Researcher: The target is a DUF4440 domain-containing protein from Cytophagales.

Target sequence: MPTTATSIRDEIRRANDTFEASFARGDSAAIARLYTDGGVVLPTGMEPIQGTAGIQAFWQGAMEMGIKQVKLKTREVEELEDTAIELGNYTLFAGNGQQIDQGKYMVVWKEQGGHWKLHQDIWNTNIPAAS

Starting nanobody, numbered sequentially rather than by an antibody scheme: QVQLAETGGGLVQPGGARTLSCAASESISFIYKMGWYRQAPGKPRELVAEITRFGTTTYGDSLKGRFTISRDNAANTVNLQMNNLAPEDTALYYCNALKELFQIKKDYWGQGTQVTVSS

Here is the predicted structure of the unmutated complex.
């Protein structure tokens, strides 16, 4: 019976599925646990936010702004030993199913405690700035 | 949901000073811009002062350097120091927060605090 090895891409997909599901149910604590202990999010218009408590508060705030659903689509994954770099696209939806944002992201993944976790997370919108 | 609580209003003598404070229910580091507006009876609401998370300030034209806005990230407040108050400064003063995230903009308003300058 052939052994199916779990690839980093499969682990990233599972973590992104958990991110999407946790976001949909409003579970910012579950989202924060997907990051490394020293994880960083790099949102537009803000200083970097580091650490579990800050990351939880950030995603909680995003939910409270009216974002109800997140869809994440991995484009590329480059594995470098204990590090992986994911390029992907995101789409955000309001509670009525209306698309409210779309863009792209880069995530540096690290293995921590036997699990691949988000370590550095940066994104920006594809929507042009209003003038 | 950001909740804003103003304090520091009341009765003041002409030429006096007062500090208004606005406490936010979440970290102001997540809030792009906060400010103070005022509305006197029969007049439109007008900008008094605003400050971005980066410290950039904007003041209403009629204030002539008498008012100073500041952010206190440790106290999680935005403060308005008002000097040399005159009867025309009598108004209901509102704290405002503009939160901008993921192409969503949301304004939050406090209930207001009355400043009354005796004539």
């Amino acid at each position: 019976m052939p052994t199916t090895a779990t690839s980093i891409r499969d682990e990233i997909r599972r973590a992104n599925d958990t991110f999407e599901a946790s976001f949909a149910r409003g579970d910012s604590a579950a989202i924060a646990r997907l990051y490394t202990d020293g994880g960083v999010v790099l949102p537009t218009g803000m200083e970097p936010i580091q650490g579990t408590a800050g990351i939880q508060a950030f995603w909680q705030g995003a939910m409270e702004m009216g974002i109800k659903q997140v869809k994440l689509k991995t484009r590329e994954v480059e594995e470098l030993e204990d590090t992986a770099i994911e390029l992907g696209n995101y789409t955000l939806f309001a509670g009525n199913g209306q698309q409210i944002d779309q863009g792209k992201y880069m995530v540096v993944w690290k293995e921590q405690g036997g699990h691949w976790k988000l370590h550095q997370d940066i994104w920006n919108t594809n929507i042009p700035a209003a003038s | 949901q950001v909740q804003l609580a103003e304090t520091g209003g009341g009765l003041v003598q002409p030429g006096g000073a007062r500090t208004l404070s606005c406490a936010a229910s979440e970290s102001i580091s997540f809030i792009y811009k906060m400010g103070w507006y005022r509305q006197a009876p029969g007049k439109p609401r007008e900008l008094v002062a605003e400050i971005t998370r980066f410290g950039t300030t904007t003041y209403g034209d009629s204030l002539k350097g008498r008012f100073t806005i500041s952010r206190d990230n440790a106290a999680n407040t935005v403060n308005l120091q008002m000097n040399n108050l005159a009867p025309e400064d009598t108004a209901l003063y509102y704290c405002n927060a503009l939160k901008e995230l993921f192409q969503i903009k949301k304004d939050y308003w406090g209930q207001g605090t009355q400043v009354t300058v005796s004539s």

Every structure and every gain, loss or neutral effect discussed here is computed, not measured.

The first trial is Q103→S/Y108→N, in the binder's CDR3. What do those residues touch?

Modeller: Q103 rests against target D101 and I127, while Y108 only grazes target M65. The pair is predicted to destabilize the complex, so the starting design remains the baseline. No reliable binding pose emerges. Serine may be too short to replace glutamine's packing, but either mutation could be responsible.

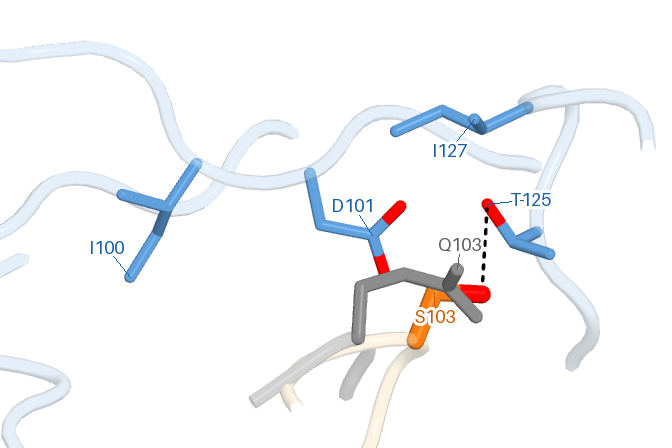
Q103→S beside target I100, D101, T125 and I127, with the old side chain gray, the new one orange and target residues blue. Each close-up shows one of several predicted models, with close polar atoms joined by dashes; the discussion ignores those that don't recur across predictions.

Researcher: What about E26→M/Q103→T?

Modeller: E26, in CDR1, has no stable contact, and Q103 lies against target D101 and I127. Predicted affinity is lower. Threonine keeps both partners and hydrogen-bonds to the target's I100 backbone, while M26 finds no partner. Next door, binder F102 gains target Y90 but leaves F58 and A62, which may outweigh the new bond.

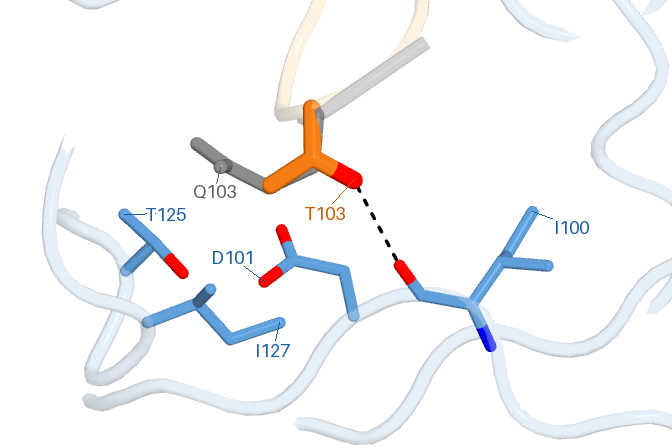
Q103→T with target I100, D101, T125 and I127.

Researcher: And Y32→F/R53→F?

Modeller: Y32, in CDR1, makes no lasting contact. R53, in CDR2, lies on target G45 and M46 and hydrogen-bonds to the G45 backbone. These mutations are predicted to stabilize the complex and enter the baseline. F32 now meets G45, and F53 covers G45, M46 and E47. Glycine leaves the backbone exposed, so flat rings plausibly suit this loop. That seems to offset losing the hydrogen bond, along with binder F30's contact with target M46 and F102's with A62.

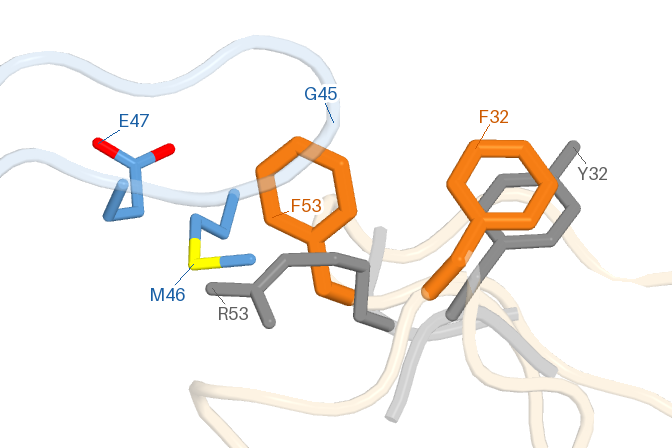
Y32→F and R53→F at target G45, M46 and E47.

Researcher: How does K106→L/Y108→F fare in CDR3?

Modeller: K106 leans on target M65, which Y108 just brushes. The pair is expected to hurt. L106 keeps M65, but F108 has no steady partner. Binder Q1 loses its backbone hydrogen bond to target E64, although binder E26 also moves away from that like charge. Extra hydrophobicity here apparently buys no new packing.

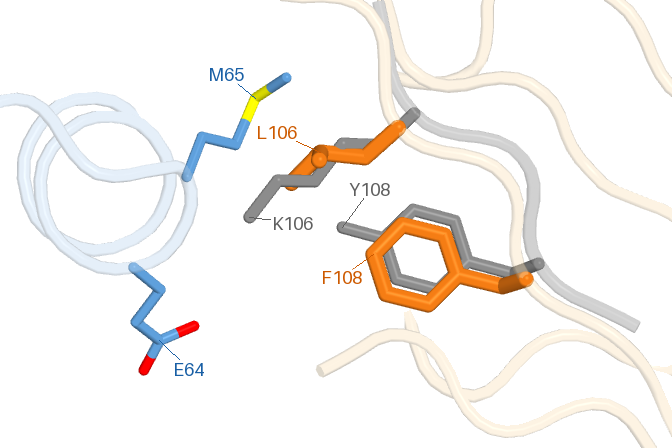
K106→L and Y108→F near target E64 and M65.

Researcher: What happens with F53→R/E100→D?

Modeller: F53 spans target G45, M46 and E47; binder E100, in CDR3, lightly touches target M46 and M65. Predicted affinity is much lower, with no dependable pose. Losing the ring may contribute. However, the starting design accommodates R53, so shortening E100 may matter too, perhaps by disturbing CDR3's shape.

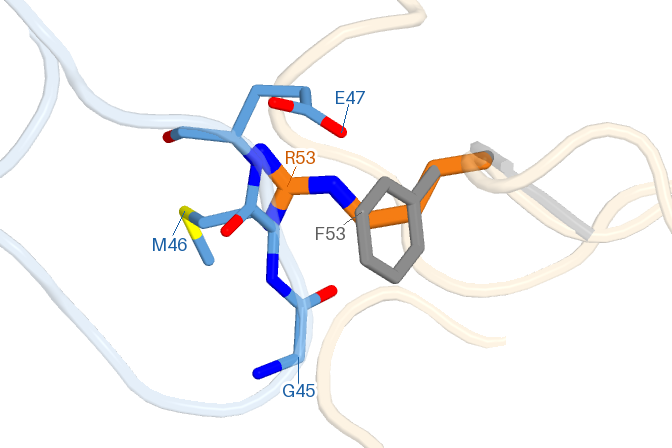
F53→R, laid onto the earlier design's pose, beside target G45, M46 and E47.

Researcher: Take F54→S/I104→L.

Modeller: Binder F54, in CDR2, has no persistent contact. I104, in CDR3, nestles against target M65, I67 and I100. The change is predicted to be beneficial, and both mutations join the baseline. L104 has the same partners and S54 has none, so the contacts don't explain the gain. Leucine may fit that hydrophobic patch better, or shedding an unused ring may help.

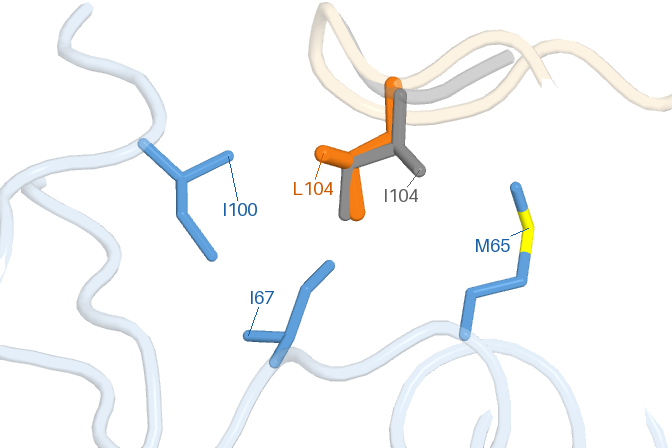
I104→L among target M65, I67 and I100.

Researcher: What does L101→R/L104→Y do?

Modeller: Binder L101, in CDR3, sits on the target helix at F58, A62 and M65, and L104 meets M65, I67 and I100. Predicted affinity drops. Both replacements keep those partners. R101 adds G61 and a hydrogen bond to the F58 backbone, Y104 adds G66, and binder F30 reaches target G54. Placing a charge and a hydroxyl against mostly nonpolar surface may cost more than these contacts return.

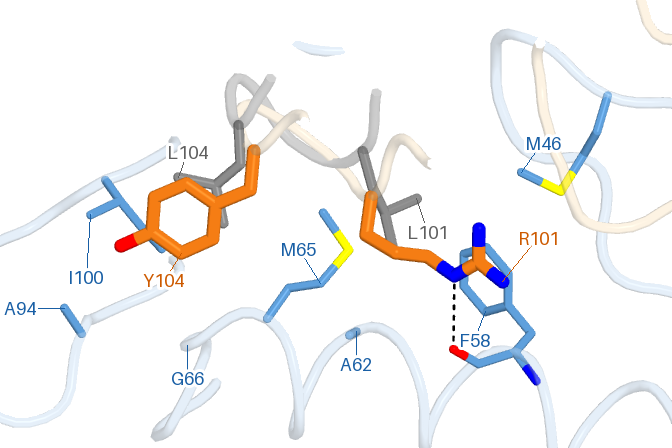
L101→R and L104→Y with target M46, F58, A62, M65, G66, A94 and I100.

Researcher: And F30→L/F53→R?

Modeller: F30, in CDR1, contacts target I49 and A57, while F53 lies over G45 and M46. This is predicted to be deleterious. L30 only skims M46 and I49, and R53 trades the ring's packing for a hydrogen bond to the G45 backbone. Binder F32 loses G45, and F102 exchanges Y90 for A62. Thinner aromatic coverage is the likely cost.

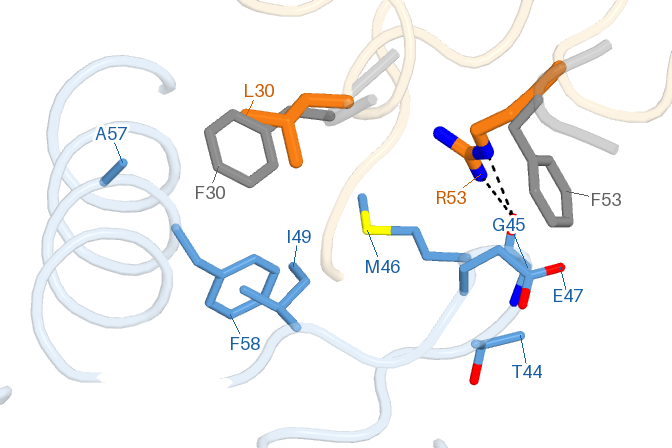
F30→L and F53→R with target T44, G45, M46, E47, I49, A57 and F58.

Researcher: How about S29→L/F53→T?

Modeller: S29, in CDR1, grazes target M46, and F53 covers G45 and M46. The pair is predicted to destabilize the complex. L29 still only grazes M46, while T53 hydrogen-bonds to the G45 backbone without packing there. Again, a polar bond seems a poor substitute for the ring.

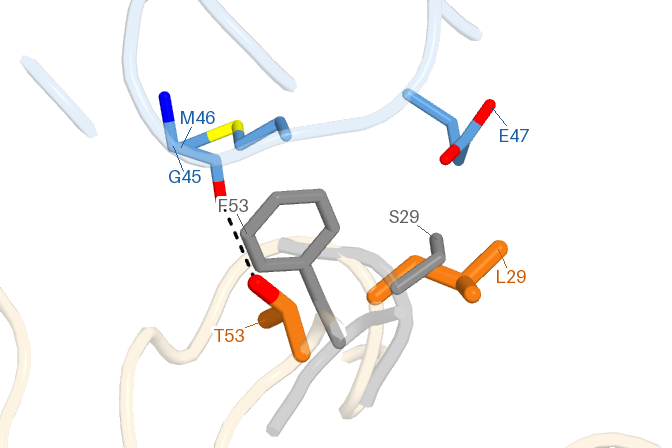
S29→L and F53→T near target G45, M46 and E47.

Researcher: What is predicted for F32→S/K99→H?

Modeller: F32 rests on target G45, and K99, in CDR3, on target M65. Together the mutations are expected to hurt badly. S32 hardly reaches G45, whereas H99 keeps M65. The lost ring is the visible difference, though histidine may also replace lysine's long, flexible chain poorly.

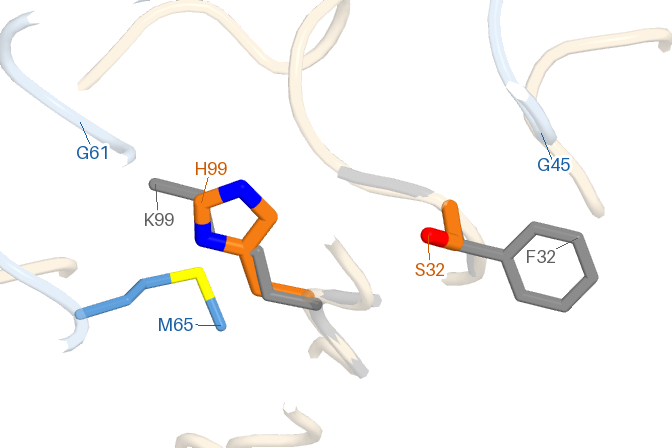
F32→S and K99→H with target G45, G61 and M65.

Researcher: And F102→L/K106→V in CDR3?

Modeller: F102 is surrounded by target W59, I67, Y90, L92, D101 and W123, while K106 now only brushes M65. Predicted affinity falls sharply, and the binder has no trustworthy pose. Leucine probably underfills this aromatic-rich pocket, although V106 may contribute.

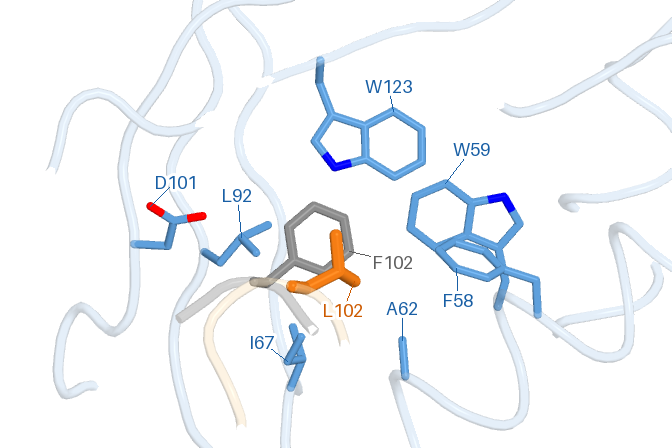
F102→L amid target F58, W59, A62, I67, L92, D101 and W123.

Researcher: What about K99→F/Q103→I?

Modeller: K99 contacts target M65, and Q103 lies along D101, T125 and I127. The pair is predicted to be strongly deleterious. Without a credible pose, there are no new contacts to read. Glutamine's length and polar tip may suit that partly polar patch better than isoleucine, or a rigid ring may not fit at 99.

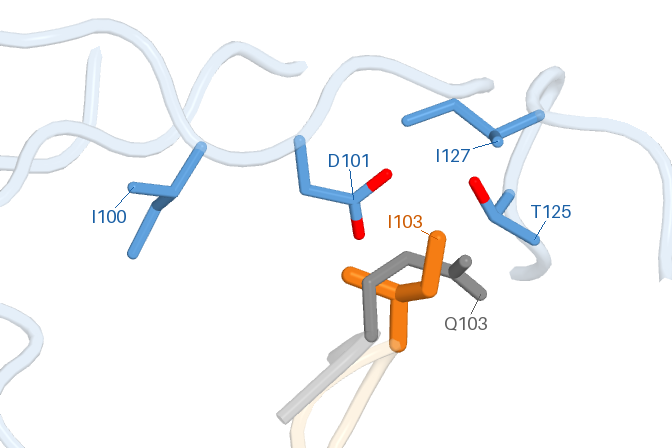
Q103→I beside target I100, D101, T125 and I127.

Researcher: How does F30→S/L101→W come out?

Modeller: F30 meets target I49 and A57, and L101 meets F58, A62 and M65. These mutations are predicted to destabilize the complex severely. S30 gives up both partners and merely skims M46. W101 keeps leucine's partners, adding G61 and a hydrogen bond to the F58 backbone. That points toward the missing F30 ring, though tryptophan could also be too bulky.

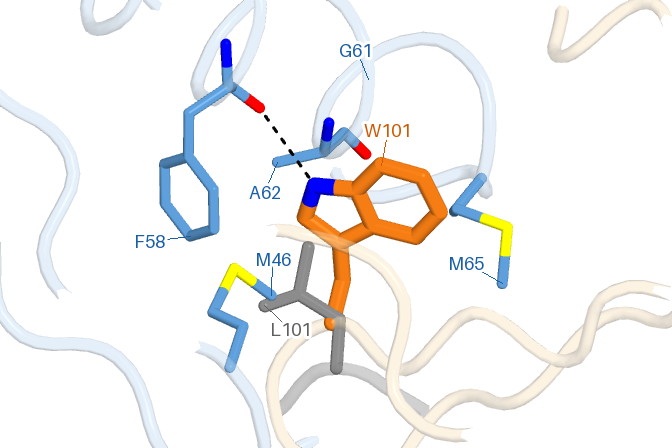
L101→W against target M46, F58, G61, A62 and M65.

Researcher: And F53→T/L101→M?

Modeller: F53 covers target G45 and M46, while L101 lies on F58, A62 and M65. Predicted affinity is lower. M101 extends its contacts to M46 and G61, but T53 scarcely reaches G45. Binder F32 also loses G45, and F102 swaps Y90 for A62. Uncovering the target's G45 loop probably outweighs anything methionine adds.

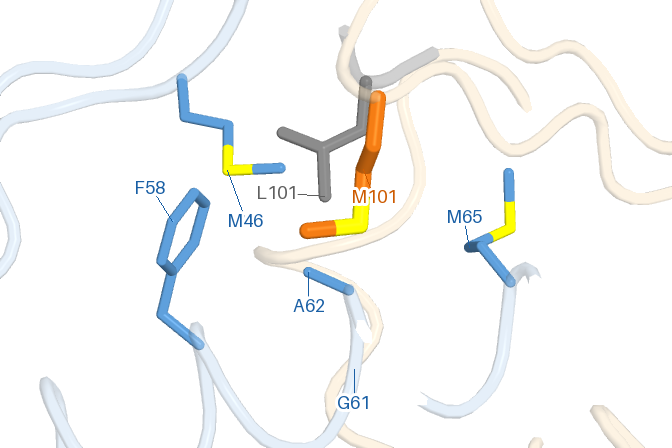
L101→M against target M46, F58, G61, A62 and M65.

Researcher: What comes of F30→Y/L101→I?

Modeller: F30 touches target I49 and A57, and L101 the helix at F58, A62 and M65. The pair is predicted to be about neutral, so the baseline stands. Y30 keeps I49 but loses A57, and I101 adds G61. Binder S29 gains packing and a backbone-to-backbone hydrogen bond with target E47, while L104 reaches G66. Retaining a ring at 30 and a nonpolar chain at 101 may explain the tolerance.

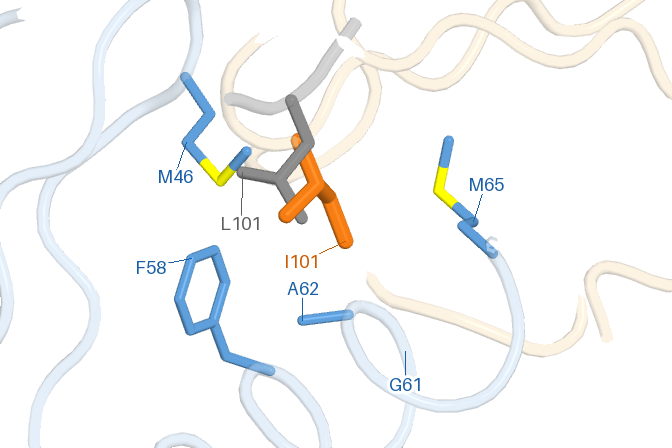
L101→I against target M46, F58, G61, A62 and M65.

Researcher: Consider S29→Q/F30→K in CDR1.

Modeller: S29 brushes target M46, and F30 sits on I49 and A57. Predicted affinity is far lower. The binder shifts, leaving Q29 faintly touching M65 and K30 skimming E64 and M65. Binder F32 and T52 pick up target M46, and K33 hydrogen-bonds to the G45 backbone, but F53 leaves that loop and K99 leaves M65. The F30 ring may help hold the binder's orientation.

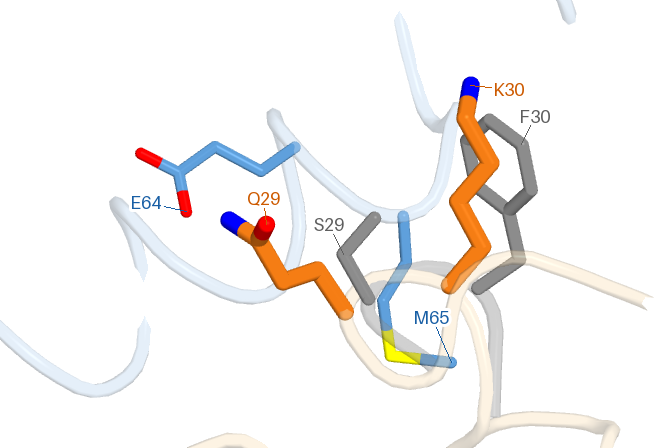
S29→Q and F30→K near target E64 and M65, with the old binder laid onto the new pose.

Researcher: And F32→W/F102→P?

Modeller: F32 lies on target G45, and F102 occupies the pocket of W59, I67, Y90, L92, D101 and W123. The pair is expected to hurt greatly, and no convincing pose remains. Proline likely leaves the pocket empty and constrains CDR3's backbone. Tryptophan's own effect cannot be separated from that.

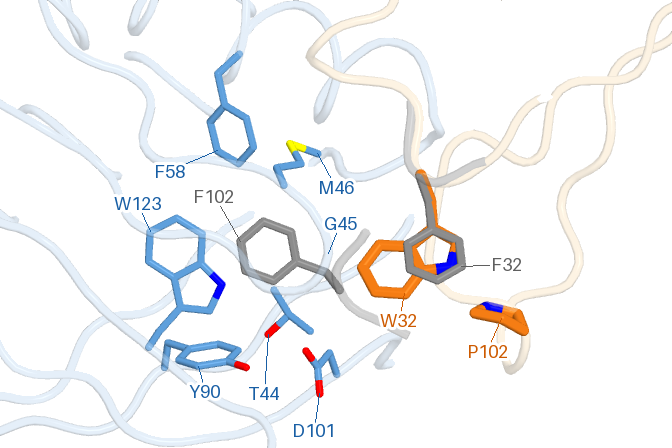
F32→W and F102→P, laid onto the earlier design's pose, with target T44, G45, M46, F58, Y90, D101 and W123.

Researcher: What about S29→M/L101→F?

Modeller: S29 grazes target M46, and L101 rests on F58, A62 and M65. This is expected to help, and both mutations pass into the baseline. M29 reaches target I49, F101 adds M46 and G61 to leucine's partners, and binder L104 gains G66. The ring plausibly bridges loop and helix while methionine adds hydrophobic contact. M101 reaches the same residues in a less favorable design, so those contacts alone don't settle the credit.

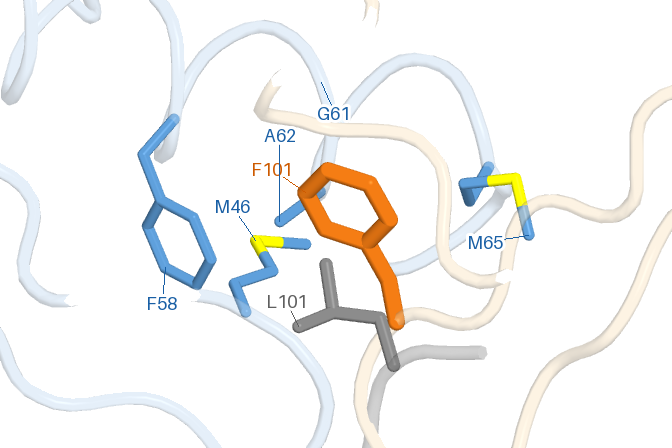
L101→F against target M46, F58, G61, A62 and M65.

Researcher: Which design is best overall?

Modeller: That last one, carrying S29→M/Y32→F/R53→F/F54→S/L101→F/I104→L. Its predicted affinity is much higher than the starting design's, and its interface is modelled with confidence.

Final sequence: QVQLAETGGGLVQPGGARTLSCAASESIMFIFKMGWYRQAPGKPRELVAEITFSGTTTYGDSLKGRFTISRDNAANTVNLQMNNLAPEDTALYYCNALKEFFQLKKDYWGQGTQVTVSS

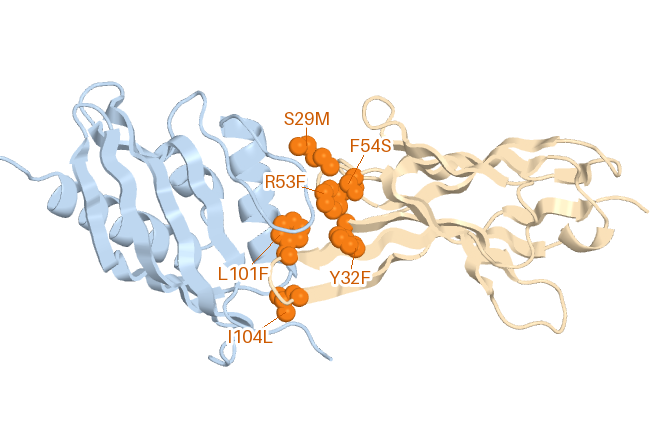
The final complex, with the target pale blue, the binder pale orange and side chains that differ from the start as orange spheres.

Researcher: So what does this target want from a binder?

Modeller: The predictions favor broad hydrophobic and aromatic packing, though every trial pairs two mutations, so individual preferences are inferences.

In CDR3, they favor phenylalanine at 102, in the pocket of target F58, W59, I67, Y90, L92 and W123. Position 101 suits a nonpolar side chain along the helix, with phenylalanine in the best design, and 104 suits leucine against target M65, G66, I67 and I100. Around this core, they favor keeping binder Q103 against target D101 and I127, and K99 and K106 against M65.

In CDR1 and CDR2, they favor a ring at 30 against target I49 and A57, with methionine at 29 also reaching I49. Phenylalanines at 32 and 53 cover the target's G45 loop, while position 54 needs no large side chain.

The predictions disfavor designs that remove the rings at 30, 32, 53 or 102, put a charge at 101, or replace Q103 with serine, threonine or isoleucine. Above all, they discourage trading packing for a hydrogen bond to the target's backbone: such bonds repeatedly appear in designs with lower predicted affinity.